Student: One lysine on a strand of the target, leucine-tRNA ligase from Bacillota, meets both a serine and an aspartate of a 77-residue minibinder.

The target sequence is: MLGHEGTVSYEAWPTYDEAKLVSDTITIIAKVNGKLRARIDVRAGSSKEDMLEIAMAHENVQNFISGKEIVKTIAVPGKLVNIVVK

The starting binder is: SNVTVRDADRVFDRILRRIVRLADRLGSDDPRVQSAYVRESVIRDRLDFIADAYERAGRPVPERILRRIIREVRAVV

Modelled complex:
Amino acid sequence: MLGHEGTVSYEAWPTYDEAKLVSDTITIIAKVNGKLRARIDVRAGSSKEDMLEIAMAHENVQNFISGKEIVKTIAVPGKLVNIVVK
Amino acid sequence: SNVTVRDADRVFDRILRRIVRLADRLGSDDPRVQSAYVRESVIRDRLDFIADAYERAGRPVPERILRRIIREVRAVV
């Protein structure tokens, strides 16, 4: 049975996706109570809501929010998100 | 009394709360509010970098450095 090692995976993931990510993405800082908890990649021009959603989903951000009340969320476009908890 | 990293952390928490109150009055999108968050963030990052370096060295952060950082963050608001 010769046809079979299915070795036709002929190259790496499409490089155009990586090039697009590099050209279209920025790294922003996600903070909890002013302390750096994650660096997250977002598309350039992402809304404040999108930045917050990605920050809130980050495992390390969740480690410092869990069990606390969110007092305020502040997003500075293209730079940072700060989640203030008590 | 000596100034510690923990004392500086408490000041940063207080200043952040004052920025939150400013945002409540002016709106989170107000340029003064956004500028205050950015300035506070830069100063916090410097504290955290310095504190980490001294922790790795097994030494306390010099009090004069902490007092300067505290003075800078107090000027944010």

What surrounds that lysine?

Tutor: That is target Lys31, held by binder Ser41 and Asp45. Target Ile74, Val76 and Val84 offer a hydrophobic surface to the binder's helices 1 and 2, while target Lys35, Lys48 and Lys72 pair with binder aspartates. All structures and substitution effects here are computed, not measured. Each variant is compared with the parent sequence, the best design so far.

Student: Should I expect R17I to boost binding?

Tutor: No, expect a decline. Binder Arg17, in helix 1, has no steady target contact, yet isoleucine leaves the complex without a reliable pose. Its beta-branched side chain may suit the helix poorly.

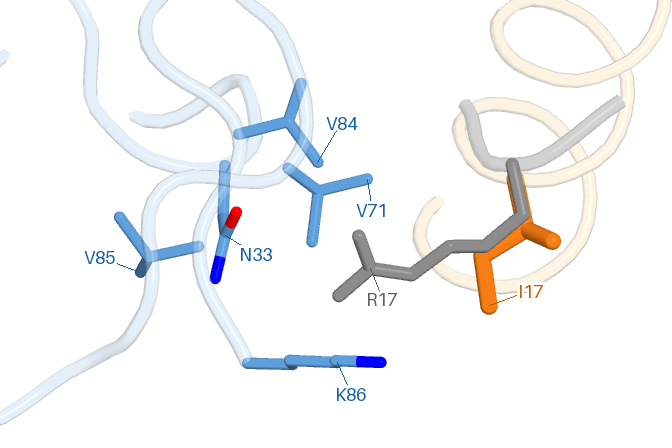
R17I near target Asn33 and Val84, with the old side chain gray, the new one orange and target residues blue. Dashes in these pictures mark polar contacts in a single prediction; some don't hold up in repeat predictions, and the text doesn't count them.

Student: Does A53R cost us anything in binding?

Tutor: No, it brings a large predicted gain and joins the parent sequence. Neither alanine nor arginine at this helix 2 position steadily touches the target, and binder Arg44 stops packing against target Lys35. The contacts don't explain the gain.

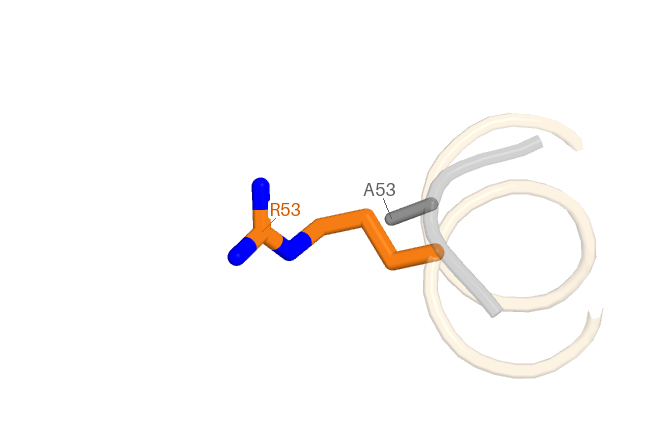
A53R, with no target residue close enough to draw.

Student: Might D13L make this a weaker binder?

Tutor: Yes, it is predicted to be weaker. In helix 1, leucine packs against target Asn33, which aspartate only grazes, and binder Arg44 returns to target Lys35. But binder Asp9 and Asp48 both lose their salt bridges to that lysine, which probably outweighs the packing.

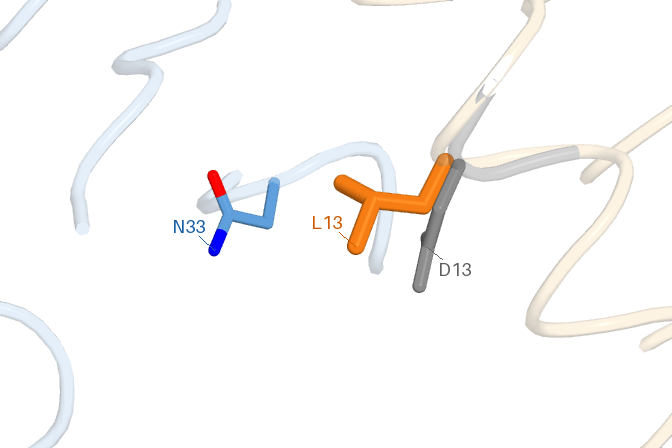
D13L beside target Asn33.

Student: Can R17L be regarded as beneficial?

Tutor: Yes, it is highly beneficial in the prediction, and we keep it. Leucine makes no steady target contact either, so the effect seems indirect. Binder Leu16 shifts from target Asn33 to Ile74, and binder Ser28 hydrogen-bonds to target Lys48, while binder Gln34 and Val38 lose contacts with target Ala75 and Val76. Leucine suits helices better than isoleucine, though the R17I variant also lacks A53R.

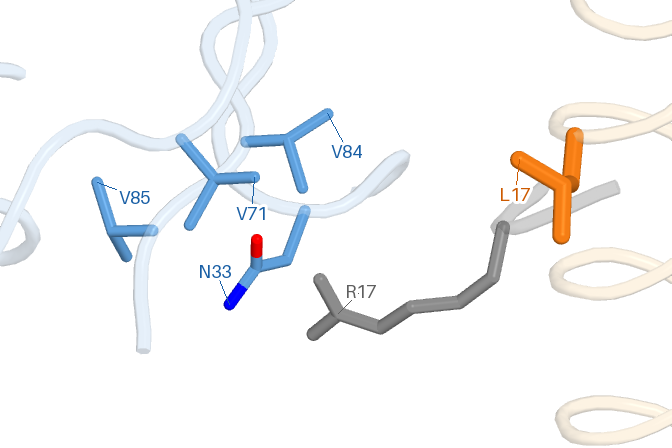
R17L near target Asn33, Val71 and Val84.

Student: Does the R44Q variant outperform the parent sequence?

Tutor: No, it is predicted to underperform badly. Binder Arg44, in helix 2, rests on target Gly34 despite the nearby positive charge of target Lys35. Glutamine removes that repulsion but yields no dependable pose, so arginine's reach may matter more.

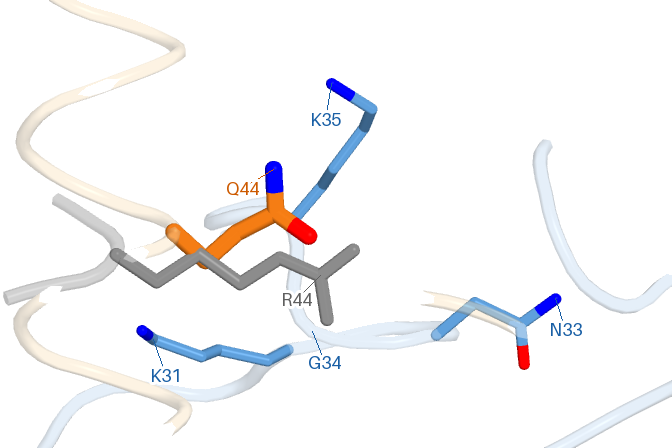
R44Q near target Gly34 and Lys35.

Student: Is the effect of D48E on affinity positive, negative or null?

Tutor: Strongly negative, as modelled. Binder Asp48, in helix 2, packs against target Lys35 and forms a salt bridge with it. Glutamate merely brushes target Gly34, Lys35 and Leu36. Binder Val38 regains target Val76, but binder Leu16 leaves target Ile74. The extra methylene apparently misplaces the charge.

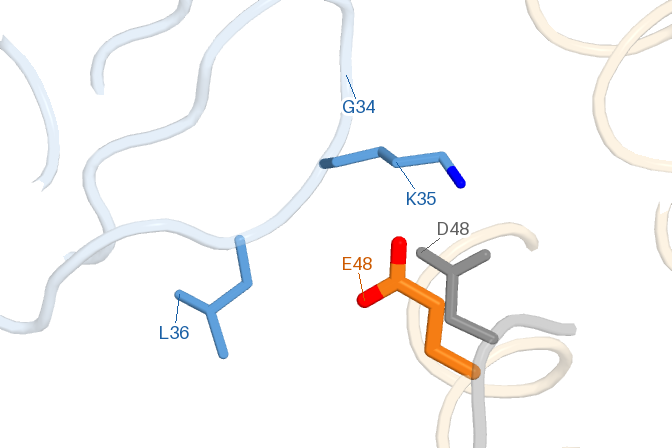
D48E beside target Gly34, Lys35 and Leu36.

Student: Should I expect a boost from L16I?

Tutor: No, expect a steep decline. Binder Leu16 packs from helix 1 onto target Ile74, and with isoleucine no trustworthy pose emerges. The two are isomers, so side-chain shape or helix preference probably matters.

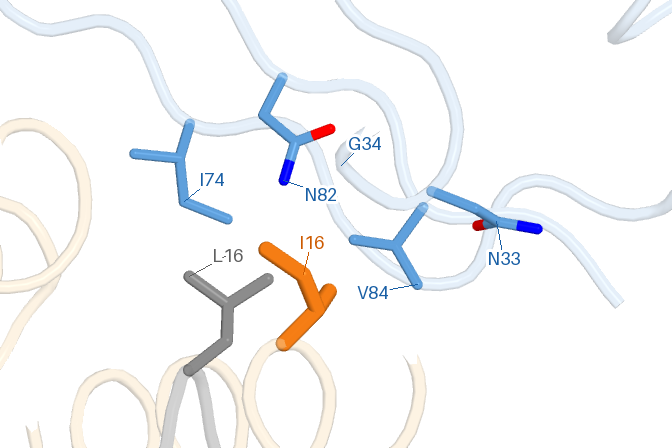
L16I near target Asn33, Ile74 and Val84.

Student: Does L16Q cost us anything?

Tutor: Yes, much predicted binding is lost. Glutamine puts a polar amide where leucine meets target Ile74, and the pose is again uncertain. Together, these variants suggest the position needs both leucine's shape and its hydrophobicity.

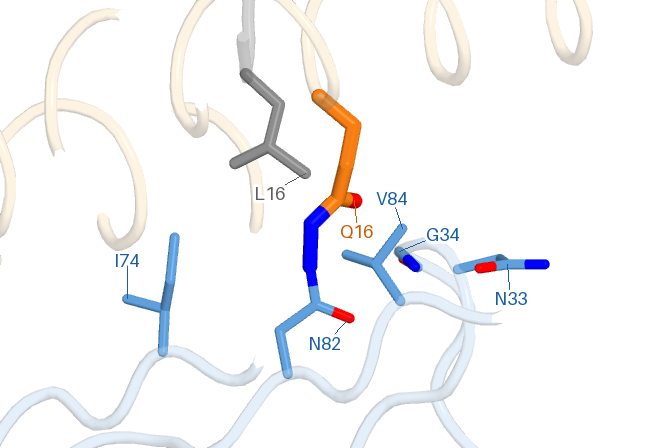
L16Q near target Ile74, Asn82 and Val84.

Student: I wonder whether Y37F weakens the binder.

Tutor: Yes, greatly, by prediction. Phenylalanine in helix 2 packs against target Ile74 and Val76, just as tyrosine does. Binder Leu16 moves from target Ile74 to Asn33 and Val84, binder Val38 gains target Val76, and binder Ser28 loses target Lys48. These shifts don't clearly explain so large a drop.

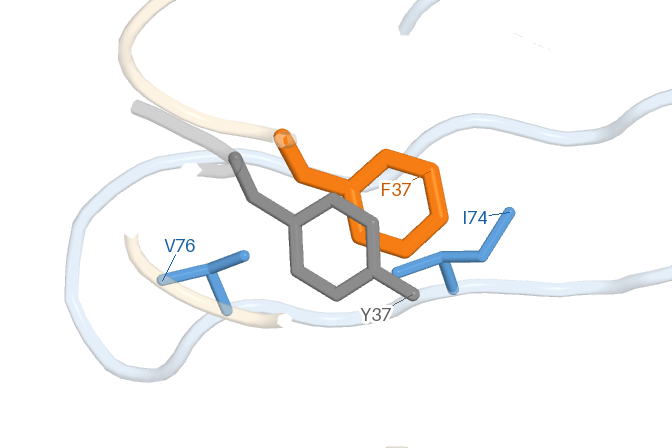
Y37F against target Ile74 and Val76.

Student: Is V38M beneficial for engaging the target?

Tutor: No, it is modelled as very detrimental. Valine and methionine at this helix 2 position both pack against target Lys79. Binder Leu16 and Ser28 change as with Y37F, and binder Gln34 regains its hydrogen bond to the backbone of target Ala75. The longer side chain may nudge the binder out of place.

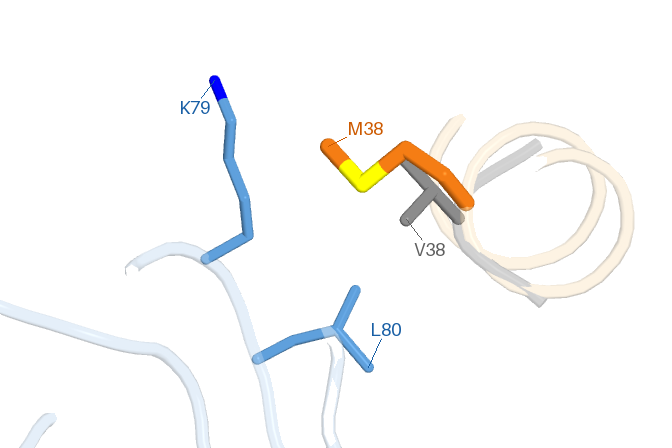
V38M near target Lys79 and Leu80, with the old binder laid onto the new pose.

Student: Is it fair to say S41W outperforms the parent sequence?

Tutor: No, it is computed to fall far short. Binder Ser41, in helix 2, hydrogen-bonds to target Lys31 through both backbone and side chain. Tryptophan gives no reliable pose, probably because it replaces the small hydroxyl with a ring too bulky to fit.

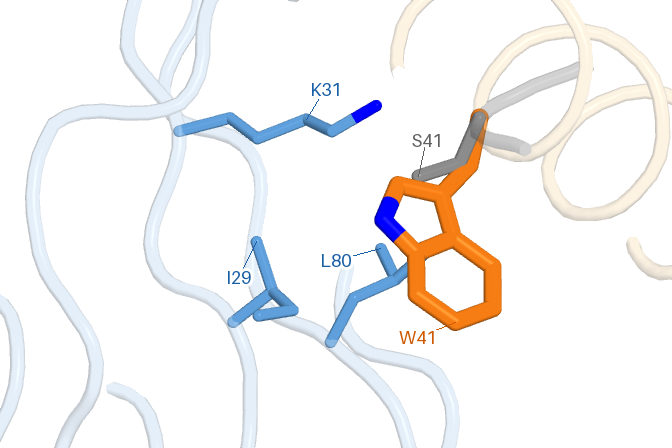
S41W near target Ile29, Lys31 and Leu80.

Student: Is the effect of D45P positive, negative or null?

Tutor: Sharply negative, in the prediction. Binder Asp45 forms a salt bridge with target Lys31, whereas the proline variant has no settled pose. Proline removes the charge and probably distorts helix 2; either could be responsible.

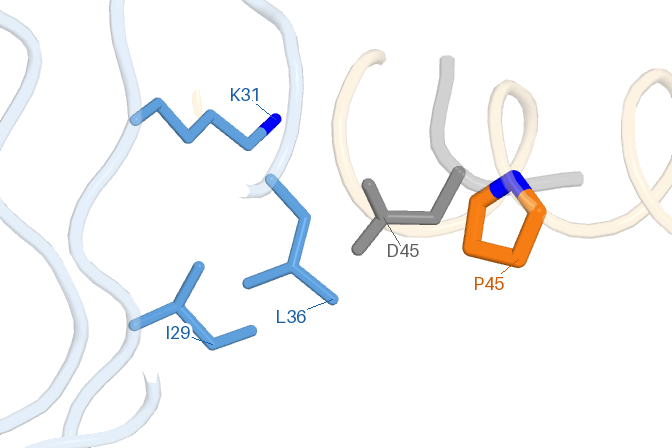
D45P near target Ile29, Lys31 and Leu36.

Student: Should I expect R44I with D48S to boost binding?

Tutor: No, expect a large decline. The pair replaces the arginine resting on target Gly34 and the aspartate paired with target Lys35, and no convincing pose remains. Shorter, uncharged side chains may leave that loop unsupported, but their effects can't be separated.

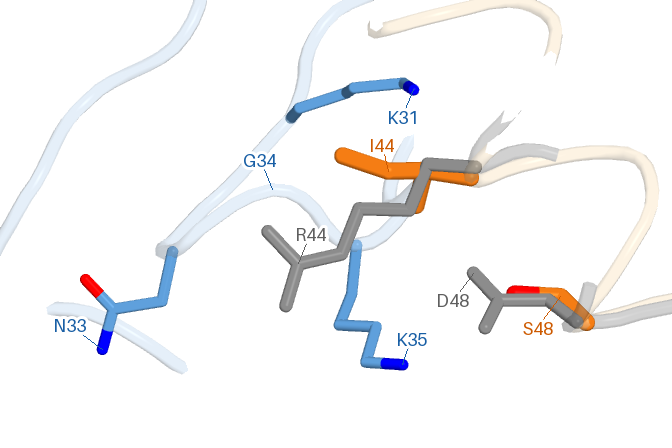
R44I and D48S near target Gly34 and Lys35, with the variant laid onto the earlier design's pose.

Student: Does D9G with Y37F cost us binding?

Tutor: Yes, the predicted loss is large. Glycine removes helix 1's salt bridge to target Lys35, and phenylalanine keeps target Ile74 but loses Val76. A new hydrogen bond from binder Arg44 to the backbone of target Gly34 doesn't compensate. Y37F already fares badly alone, so glycine's share is unclear.

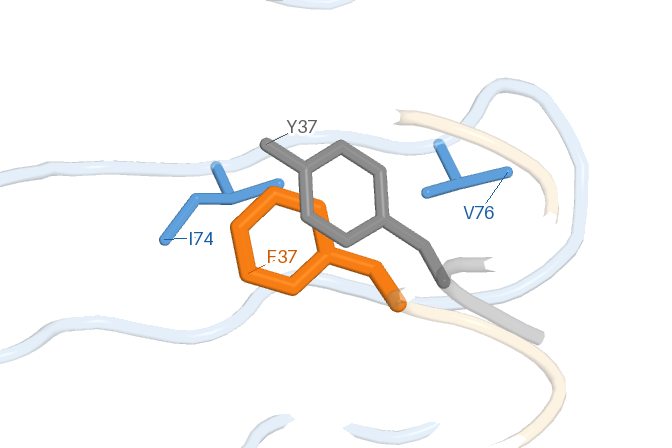
Y37F beside target Ile74 and Val76.

Student: Could you tell me if R44Y makes a weaker binder?

Tutor: Yes, a much weaker one is predicted. Arginine's packing on target Gly34 gives way to an uncertain pose. As with glutamine and isoleucine, removing the charge beside target Lys35 brings no benefit, suggesting that a long, flexible, basic side chain suits this spot.

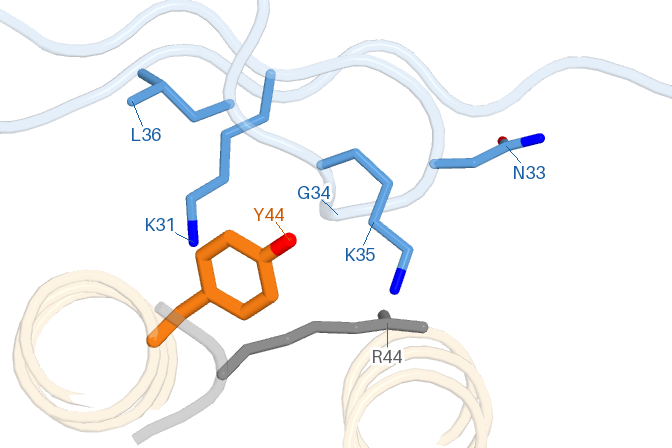
R44Y near target Gly34, Lys35 and Leu36.

Student: Can Q34M be considered beneficial?

Tutor: No, it is predicted to be detrimental. Methionine in helix 2 packs against target Val76 as glutamine does, while binder Asp48 stops packing against target Lys35. Methionine also lacks the amide that can reach the backbone of target Ala75, though the parent sequence isn't making that bond either.

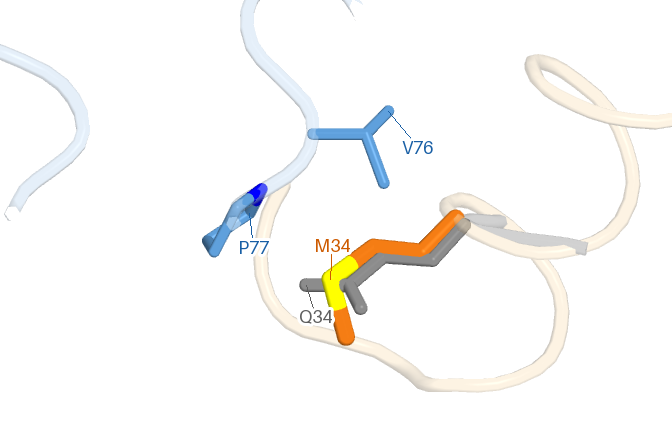
Q34M beside target Val76 and Pro77.

Student: Does V20L with Y37T outperform the parent sequence?

Tutor: No, it underperforms by a wide predicted margin. In helix 1, leucine extends valine's contact with target Lys72 to Ile74 and Val84. Threonine keeps tyrosine's partners and adds target Leu80. However, binder Asp9, Leu16 and Ser28 lose target Lys35, Ile74 and Lys48, respectively. The added packing may displace other contacts, and neither substitution can be singled out.

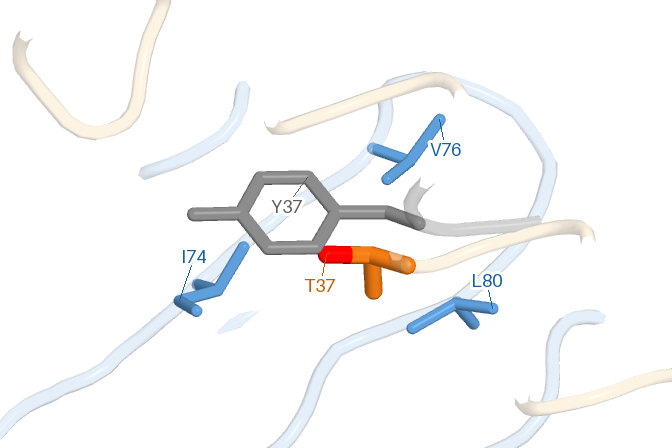
Y37T beside target Ile74, Val76 and Leu80.

Student: Is the effect of S41Y positive, negative or null?

Tutor: Heavily negative, as computed. Serine's hydrogen bonds to target Lys31 give way to an unresolved pose. Tyrosine has a hydroxyl, but at the far end of a ring; like tryptophan, it is probably too large.

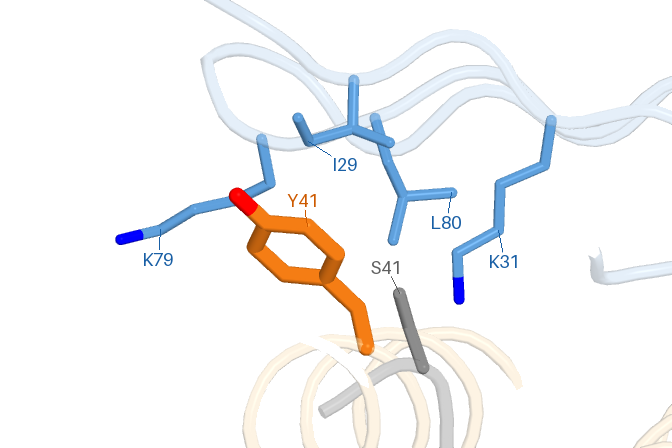
S41Y near target Lys31, Lys79 and Leu80.

Student: Should I expect D24N with Y37L to boost binding?

Tutor: Yes, a boost is likely, and both are kept. In helix 1, asparagine hydrogen-bonds to target Lys72, which aspartate hardly reaches in the parent sequence. Leucine keeps target Ile74 and trades Val76 for Leu80 and Asn82. Binder Leu16 and Val20 gain target Val84, although binder Leu16, Ser28 and Val38 lose target Ile74, Lys48 and Lys79, respectively. Leucine may fit the strands better than a ring, but neither substitution is tested alone.

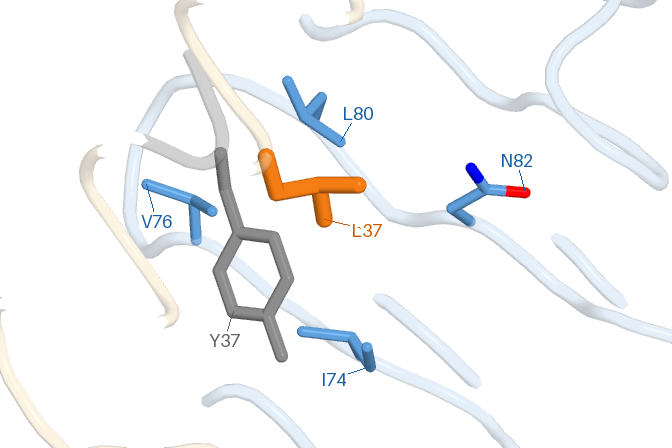
Y37L against target Ile74, Val76, Leu80 and Asn82.

Student: Which design is best overall?

Tutor: The one carrying R17L, D24N, Y37L and A53R. Its interface is confidently modelled, and its predicted binding far exceeds that of the start.

Its sequence is: SNVTVRDADRVFDRILLRIVRLANRLGSDDPRVQSALVRESVIRDRLDFIADRYERAGRPVPERILRRIIREVRAVV

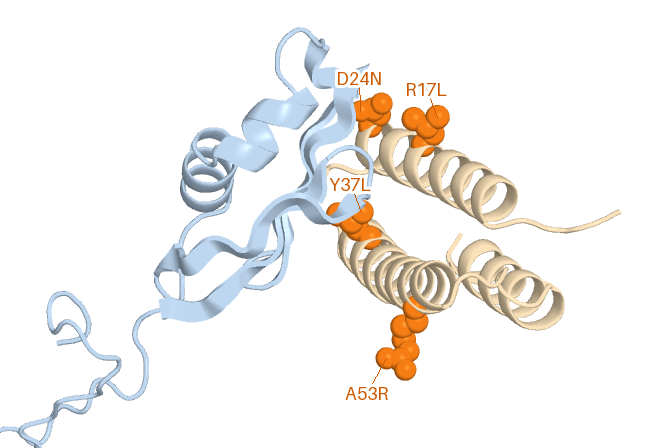
The final complex, with the target pale blue, the binder pale orange and side chains that differ from the start as orange spheres.

Student: So what does this target want from a binder?

Tutor: The predictions favor a hydrophobic center flanked by well-placed partners for lysines. Binder Leu16, Val20, Ala23, Leu37 and Val38 cover target Ile74, Val76, Leu80 and Val84 with aliphatic side chains, and binder Gln34 offers an amide to the backbone of target Ala75.

Target Lys31 is best served by small Ser41 and acidic Asp45, Lys35 by Asp9 and Asp48, and Lys48 by Asp29. Binder Asn24, alongside Leu37, suits target Lys72, and long Arg44 covers target Gly34. Binder Leu17 and Arg53 are favored without steady target contact.

The predictions argue against large rings at binder position 41, proline at 45, methionine at 34 or 38, and the tested replacements for Arg44. Even conservative substitutions need caution, since L16I, Y37F and D48E each carry a large predicted cost.